A tryptophan, the only one in the binding site, sat in a loop of the target, a DUF3783 domain-containing protein from Gemmiger. The designs set against this site were variants of a 68-residue minibinder.

Target sequence: MKAHIHQDPRALLLWGIFPETPGCDELLRRAAAFRLNPRFVGAADFDTTIGDLCAGKASVPVQNLPDPLPLADTRAMIVGGLRYDNGDLNAWLDAVKKTGLTFPVRAAVTPTSAAWTLGHLLEELSAEHAALGSSQAEQAQ

Starting binder: QSAALSLFFLDDDGEINRLLFELMDKPRPEKEFEEFIEFVSKRRGEKYAEVMKALIEKRLRERERERQ

A model of the two together, with the target as the first chain:
């Protein structure tokens, strides 16, 4: 594998939230300050790769959807093009907290996940989220 | 298949995220991994840390398979 390509689109994929949601205007203003291109994603995007979504490409038609959808009642954000090593990713996460919106599921795009479809990534994130949430509930007993 | 961070949801605690990112950038993270898990255990509890440990170990195995 050649790990030399770094044309990572600055993108923000938003699952489970709508433009009309209170706080979303502020979220989008902050995204613009980070030069993130926002995109509201949904079931119609399930068969489109994360890389294509982040690049602004039109989604491919979906053949079959799982029932139930992964994270059907959970907000998620998937951010690409911000680096953790220069502090940008953490600065973005702090900016999101100031909007008053909560995203129980949060992920960063990497070269490997960029090749995954949205549906595949949401399934993986759903499993990770459930495992970590269950461990917290057990500790509270 | 995946880079370590692409399959981990980002924690709400920015310090946990920062330490995890730094850990996963290292080619040989074994010592720092144990220290990181102890840190997570103190902040979020032992069971949370055990699950996080398992998720990171899965990603490290996936990363090793992708080195070809």
């Amino acid at each position: 594998m050649k790990a030399h390509i770094h044309q990572d689109p600055r993108a923000l994929l938003l699952w489970g939230i709508f433009p009309e949601t209170p706080g979303c205007d502020e979220l989008l203003r902050r995204a613009a300050a980070f030069r993130l291109n926002p995109r509201f994603v949904g079931a119609a995007d399930f068969d489109t790769t994360i890389g294509d979504l982040c690049a602004g490409k039109a989604s491919v038609p979906v053949q079959n959807l799982p029932d139930p959808l992964p994270l059907a009642d959970t907000r998620a954000m998937i951010v690409g093009g911000l680096r953790y090593d220069n502090g940008d990713l953490n600065a973005w996460l702090d900016a999101v907290k100031k909007t008053g919106l909560t995203f129980p599921v949060r992920a960063a795009v990497t070269p490997t996940s960029a090749a995954w479809t949205l549906g595949h990534l949401l399934e993986e994130l759903s499993a990770e989220h459930a495992a970590l949430g269950s461990s917290q509930a057990e500790q509270a007993q | 298949q995946s880079a370590a961070l692409s399959l981990f949801f980002l924690d709400d605690d920015g310090e946990i995220n920062r330490l995890l990112f730094e850990l996963m950038d290292k080619p040989r993270p074994e010592k720092e991994f144990e220290e990181f898990i102890e840190f997570v255990s103190k902040r979020r509890g032992e069971k949370y840390a055990e699950v996080m440990k398992a998720l990171i170990e899965k990603r490290l195995r996936e990363r090793e398979r992708e080195r070809q």

All structures and binding outcomes here were computed, and none was measured.

That tryptophan, W116, met L7 in the binder's N-terminal loop. Further along the loop, F9 rested on the target's H129 and L132, while L10 lay among L89, L93, R106, A107 and A108, hydrogen-bonding to R106 through its backbone. The binder's third helix ran along the target from E124 to Q139. Each candidate was compared with the parent sequence, the best design up to that point.

## Candidate 1: positions 9 and 51

Changing F to S at position 9 and V to G at position 51 left the score about level. The serine traded packing on the target's H129 and L132 for hydrogen bonds to E128. The glycine only grazed L132, where valine had covered both A131 and L132. New polar contacts may have offset the lost nonpolar surface. The parent was unchanged.

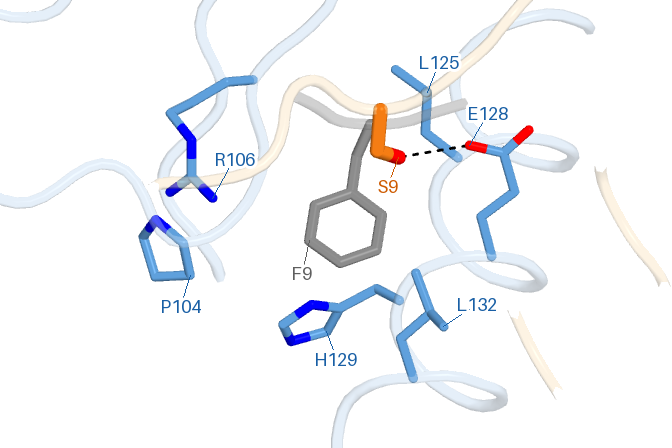
F to S at position 9 near the target's E128, H129 and L132, with the old side chain gray, the new one orange and target residues blue. In every panel, a dashed line is a polar contact in that particular model; the text counts only contacts that most of the models share.

## Candidate 2: positions 9 and 66

F to K at position 9, with E to D at position 66, was predicted to be tolerated but brought no gain. Lysine's long hydrocarbon stem still lay on the target's H129 and L132, and the residue hydrogen-bonded to E128 and the backbone of P104. Its positive charge, however, approached that of R106. The binder's D66 had no lasting contact. Neither change was kept.

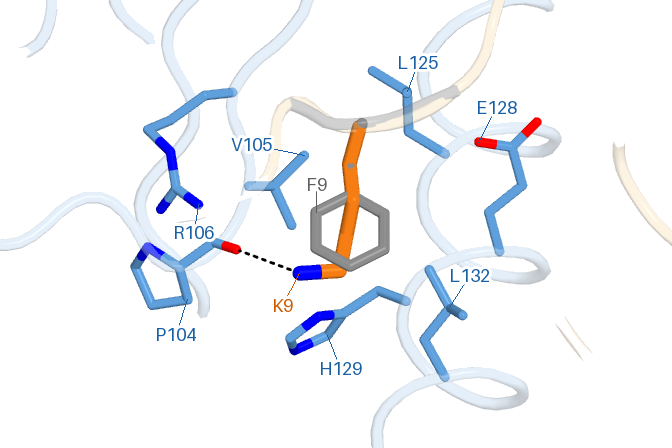
F to K at position 9 among the target's P104, R106, E128, H129 and L132.

## Candidate 3: position 68

With Q to R at position 68, the candidate scored alongside the parent. Neither residue at the binder's C-terminus held on to the target. Elsewhere, the binder's D12 gained a salt bridge to R106 and its R59 lost one to E128. The change was dropped.

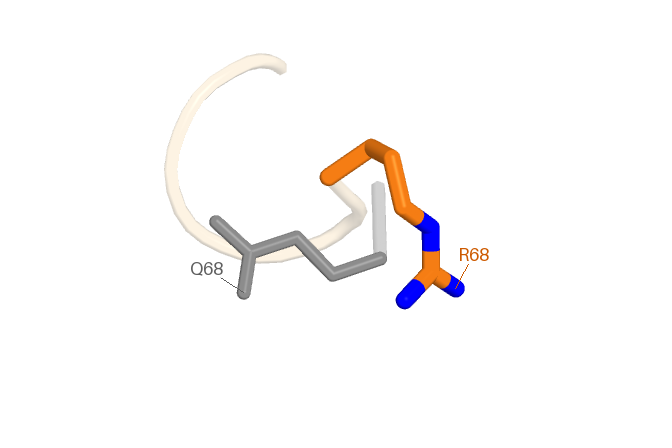
Q to R at position 68, with the old binder overlaid on the new pose and no target residue near enough to draw.

## Candidate 4: position 68

Q to W at position 68 was neutral by the score and was not retained. Tryptophan offers a broad surface for burial, but here it found no steady partner, suggesting that this end of the binder lay outside the interface.

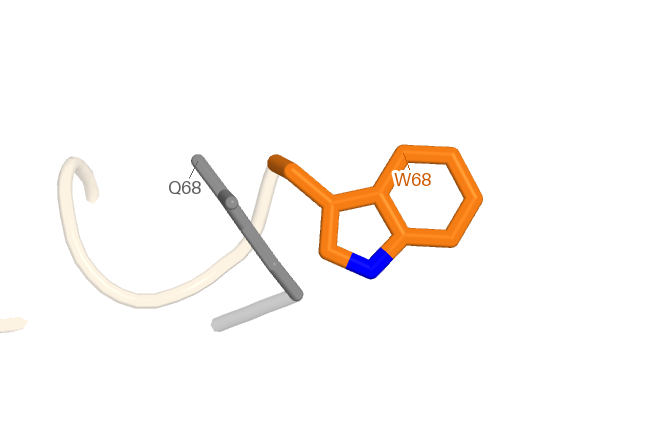
Q to W at position 68, with the old binder overlaid on the new pose and no target residue within drawing range.

## Candidate 5: positions 10 and 59

L to M at position 10 and R to K at position 59 together made no real difference to the score. Methionine, flexible and nonpolar, occupied leucine's pocket and preserved the backbone bonds to the target's R106. Lysine maintained the salt bridge to E128. Both changes conserved the chemistry, and the parent stayed in place.

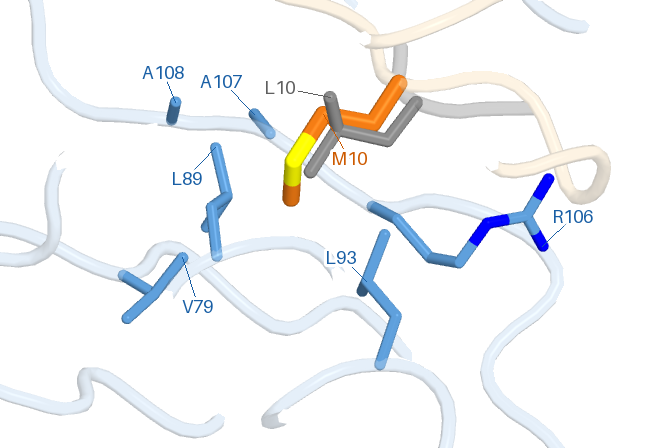
L to M at position 10 beside the target's L89, L93, R106, A107 and A108.

## Candidate 6: positions 7 and 10

L to Y at both positions 7 and 10 was predicted to be tolerated, without improvement. The pose nevertheless shifted. Y7 lost leucine's contacts with the target's W116 and E124, and Y10 left the pocket for L132. The binder's F9 moved over to L89 and R106, perhaps standing in for the missing leucine. A level score could thus conceal a different arrangement. Neither tyrosine was carried forward.

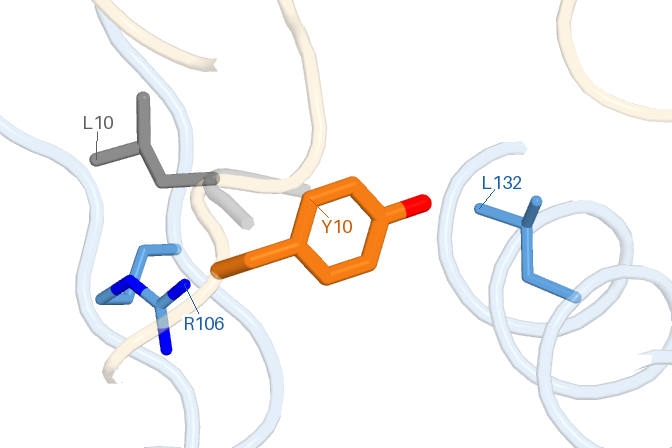
L to Y at position 10 with the target's R106 and L132, the old binder overlaid on the new pose.

## Candidate 7: positions 8 and 46

The candidate with F to H at position 8 and E to D at position 46 scored about the same as the parent, which remained. Histidine settled against the target's W116 and L121, whereas phenylalanine had only brushed R106, A107 and E128. D46 kept a backbone hydrogen bond to Q139. Possibly offsetting the new packing, the binder's R59 lost its salt bridge and its E62 approached the similarly charged E124.

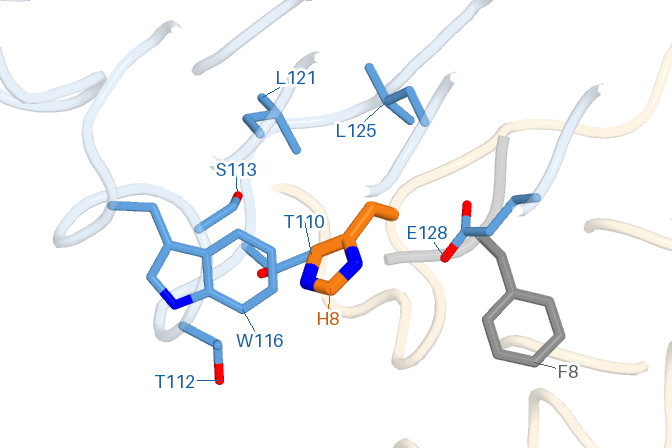
F to H at position 8 near the target's T112, S113, W116 and L121.

## Candidate 8: position 8

On its own, F to H at position 8 was also neutral by the score. This time histidine merely skimmed the target's R106, so its packing on W116 was not a dependable feature of the change. The parent kept F8.

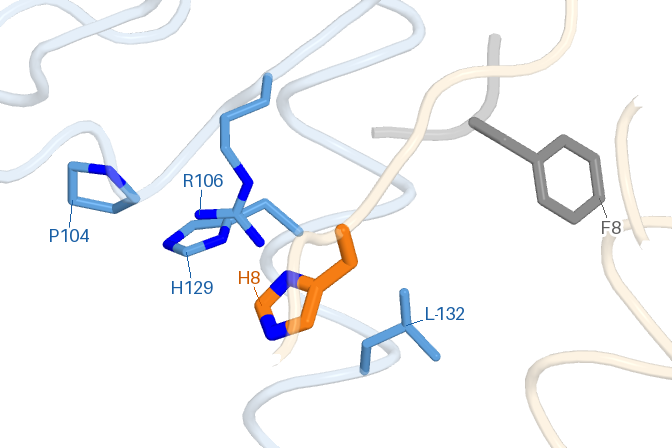
F to H at position 8 near the target's P104, R106, H129 and L132, the old binder overlaid on the new pose.

## Candidate 9: positions 1 and 3

Q to M at position 1 and A to H at position 3 left the score essentially unmoved. The original residues had made only glancing contact with the target's T112, and their replacements held no steady contact. The tip of the binder seemed to contribute little, and both changes were set aside.

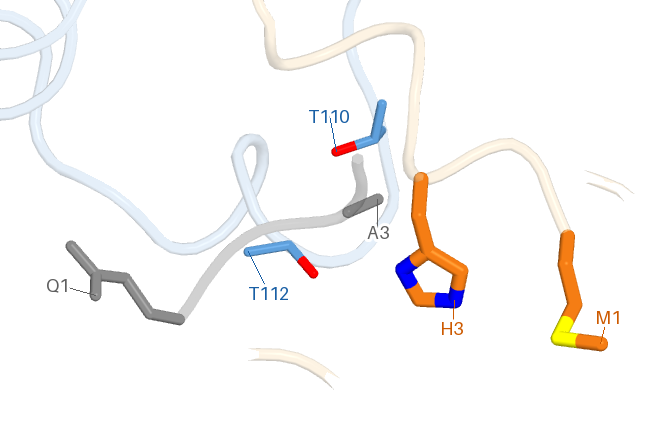
Q to M at position 1 and A to H at position 3 with the target's T110 and T112, the old binder overlaid on the new pose.

## Candidate 10: positions 6 and 46

S to P at position 6, combined with E to G at position 46, scored plainly above the parent. Proline gave up serine's contact with the target's T110, and glycine retained the backbone bond to Q139. The gains lay elsewhere, as the binder's F8 reached T112 and S113 and its Q1 reached R83. Proline restricts the backbone and may have repositioned the loop, but its effect could not be separated from glycine's. This candidate became the parent sequence.

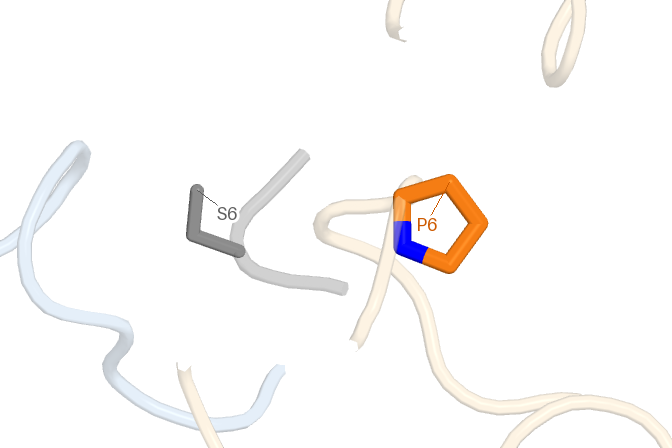
S to P at position 6, with the old binder overlaid on the new pose and no target residue close enough to show.

## Candidate 11: positions 7 and 9

L to P at position 7 and F to I at position 9 made a candidate far superior by the score. In the new parent, L7 had scarcely reached the target's E128, whereas P7 nestled against T112, S113, W116 and L121. Proline's ring often stacks well on tryptophan. I9 kept phenylalanine's contacts with E128 and L132 and added V105, L125 and H129, suggesting a snugger fit for the branched side chain.

The binder's L5 also formed backbone hydrogen bonds to T110 and T112, while the recent contacts of Q1 and F8 disappeared. The loop appeared better seated, though the credit belonged to the pair of changes. Both were carried forward.

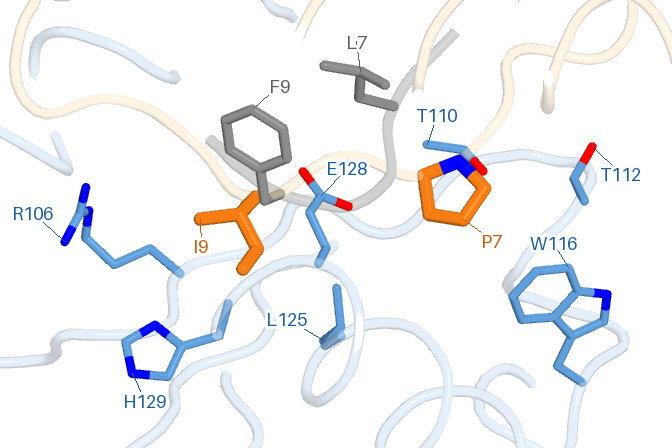
L to P at position 7 and F to I at position 9 among the target's T112, W116, L125, E128 and H129.

## Candidate 12: position 21

F to Y at position 21 was predicted to be plainly advantageous. This residue in the binder's first helix stayed on the target's Y84 but let go of A108. The binder's L5 gained packing on Y84 and a backbone-to-backbone hydrogen bond with T112. No bond from the added hydroxyl was evident, so the benefit may have come indirectly, through the loop. Y21 joined the parent sequence.

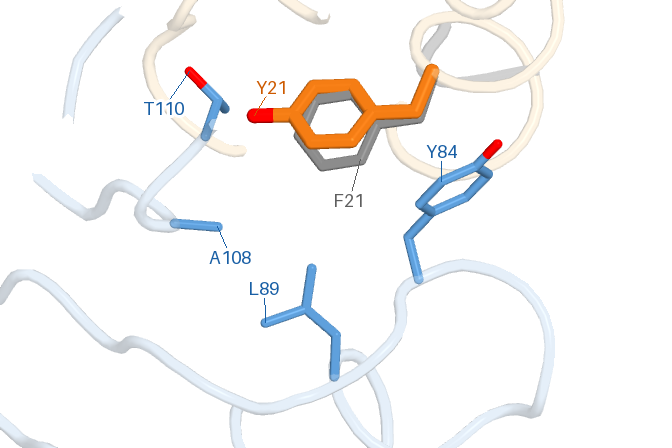
F to Y at position 21 beside the target's Y84, L89, A108 and T110.

## Candidate 13: positions 7 and 51

P to L at position 7 with V to F at position 51 scored far below the parent. No reliable pose emerged, so the new contacts could not be read. The changes removed the proline from the target's W116 and put a bulky ring where valine had fitted against A131, L132 and S135. Either could have been responsible, and both were discarded.

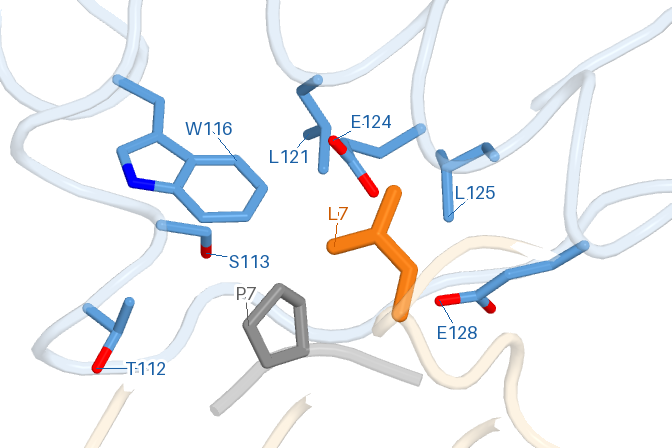
P to L at position 7 near the target's T112, S113, W116 and L121, with the variant overlaid on the earlier pose.

## Candidate 14: positions 44 and 51

R to H at position 44 and V to F at position 51 were jointly predicted to be highly damaging. The pose shifted, with F51 sliding to the target's A127, E128 and A131, and H44 exchanging the backbone bond to Q139 for contacts with L132 and S135. The binder's L5 lost its packing on Y84 and T110. Both candidates bearing F51 had now fared badly, hinting that the ring was too large, although it was never tested alone. The parent stood.

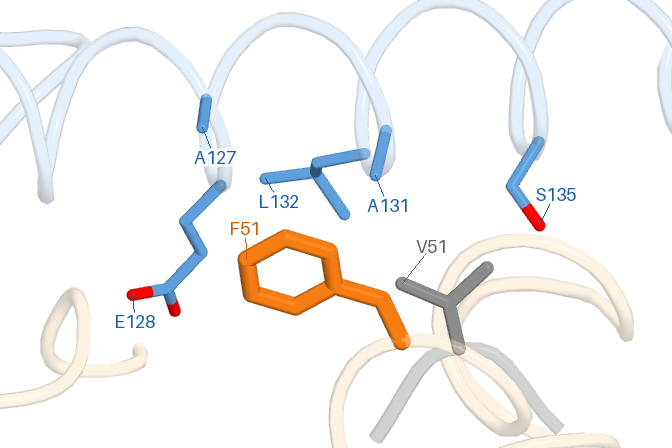
V to F at position 51 along the target's A127, E128, A131, L132 and S135.

## Candidate 15: positions 44 and 48

R to Q at position 44 plus Y to H at position 48 was far inferior by the score. Q44 preserved the backbone bond to the target's Q139. The smaller, more polar H48 lost tyrosine's packing on L132 and Q136, and its backbone bonded to S135 in place of Q139. In the binder's loop, L5 and P7 also lost their hold on T112. Neither change was adopted.

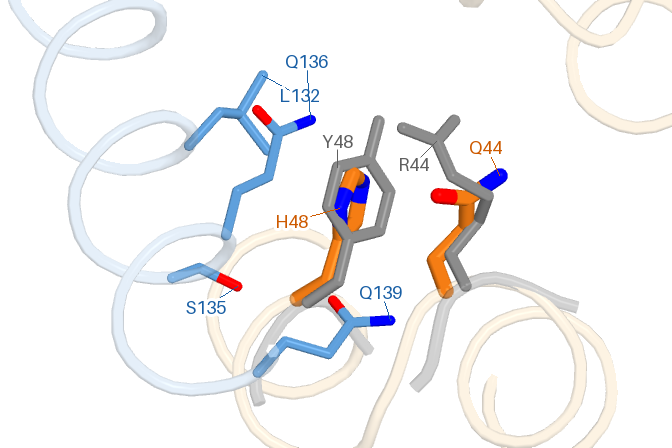
R to Q at position 44 and Y to H at position 48 near the target's L132, S135, Q136 and Q139.

## Candidate 16: positions 10 and 44

L to F at position 10 with R to K at position 44 scored far below the parent and was not kept. Phenylalanine reproduced leucine's pocket contacts, so these did not explain the drop. K44 lost the backbone bond and only brushed the target's Q136 and Q139. Once more, the binder's L5 and P7 came away from T112. Every replacement of R44 had accompanied a large fall and a loosened loop, but always alongside another change.

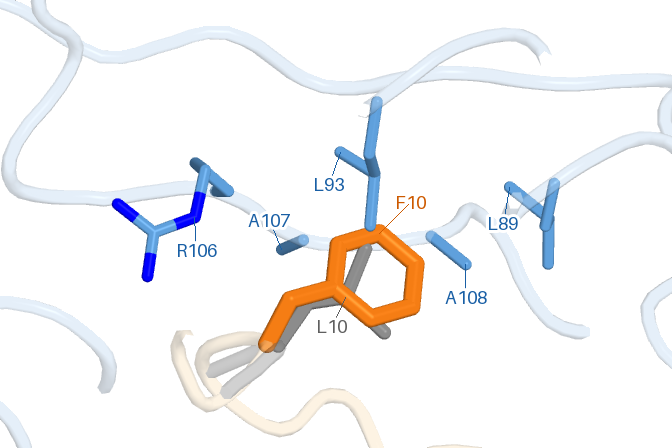
L to F at position 10 among the target's L89, L93, R106, A107 and A108.

## The resulting design

Candidate 12 was the best overall, scoring far above the start with a confidently predicted interface. It carried S to P at position 6, L to P at position 7, F to I at position 9, F to Y at position 21 and E to G at position 46.

Final binder: QSAALPPFILDDDGEINRLLYELMDKPRPEKEFEEFIEFVSKRRGGKYAEVMKALIEKRLRERERERQ

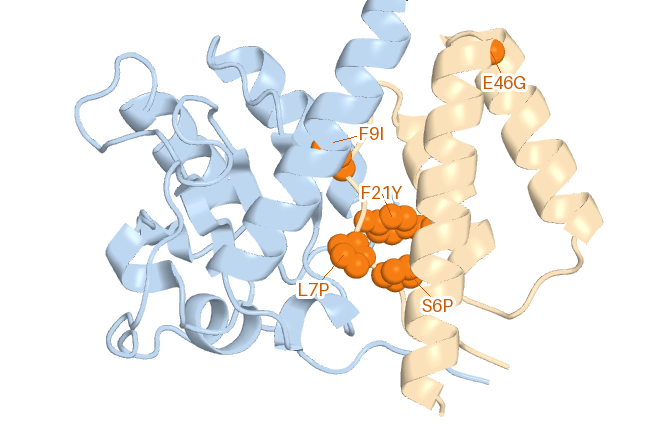
The whole final complex, with the target pale blue, the binder pale orange and side chains that differ from the start as orange spheres.

The predictions favored a binder loop held to the target by both backbone bonds and compact nonpolar side chains. L5 bonded to T110 and T112, proline at position 7 lay on W116, isoleucine at position 9 sat among V105, L125, H129 and L132, and leucine or a similar residue at position 10 filled the pocket by L89 and L93. Tyrosine was preferred to phenylalanine at position 21, against Y84. Proline at position 6 and glycine at position 46 were supported only as a pair.

Along the target's final helix, the favored design kept a large aromatic at binder position 48, a small nonpolar residue at 51, leucine at 55, and positive charges at 58 and 59 facing E124 and E128. Changes at the binder's two ends offered no predicted gain. On the evidence of paired changes, the things to avoid were a bulky ring at 51, replacement of P7, R44 or Y48, and anything that loosened the loop from the target's T112.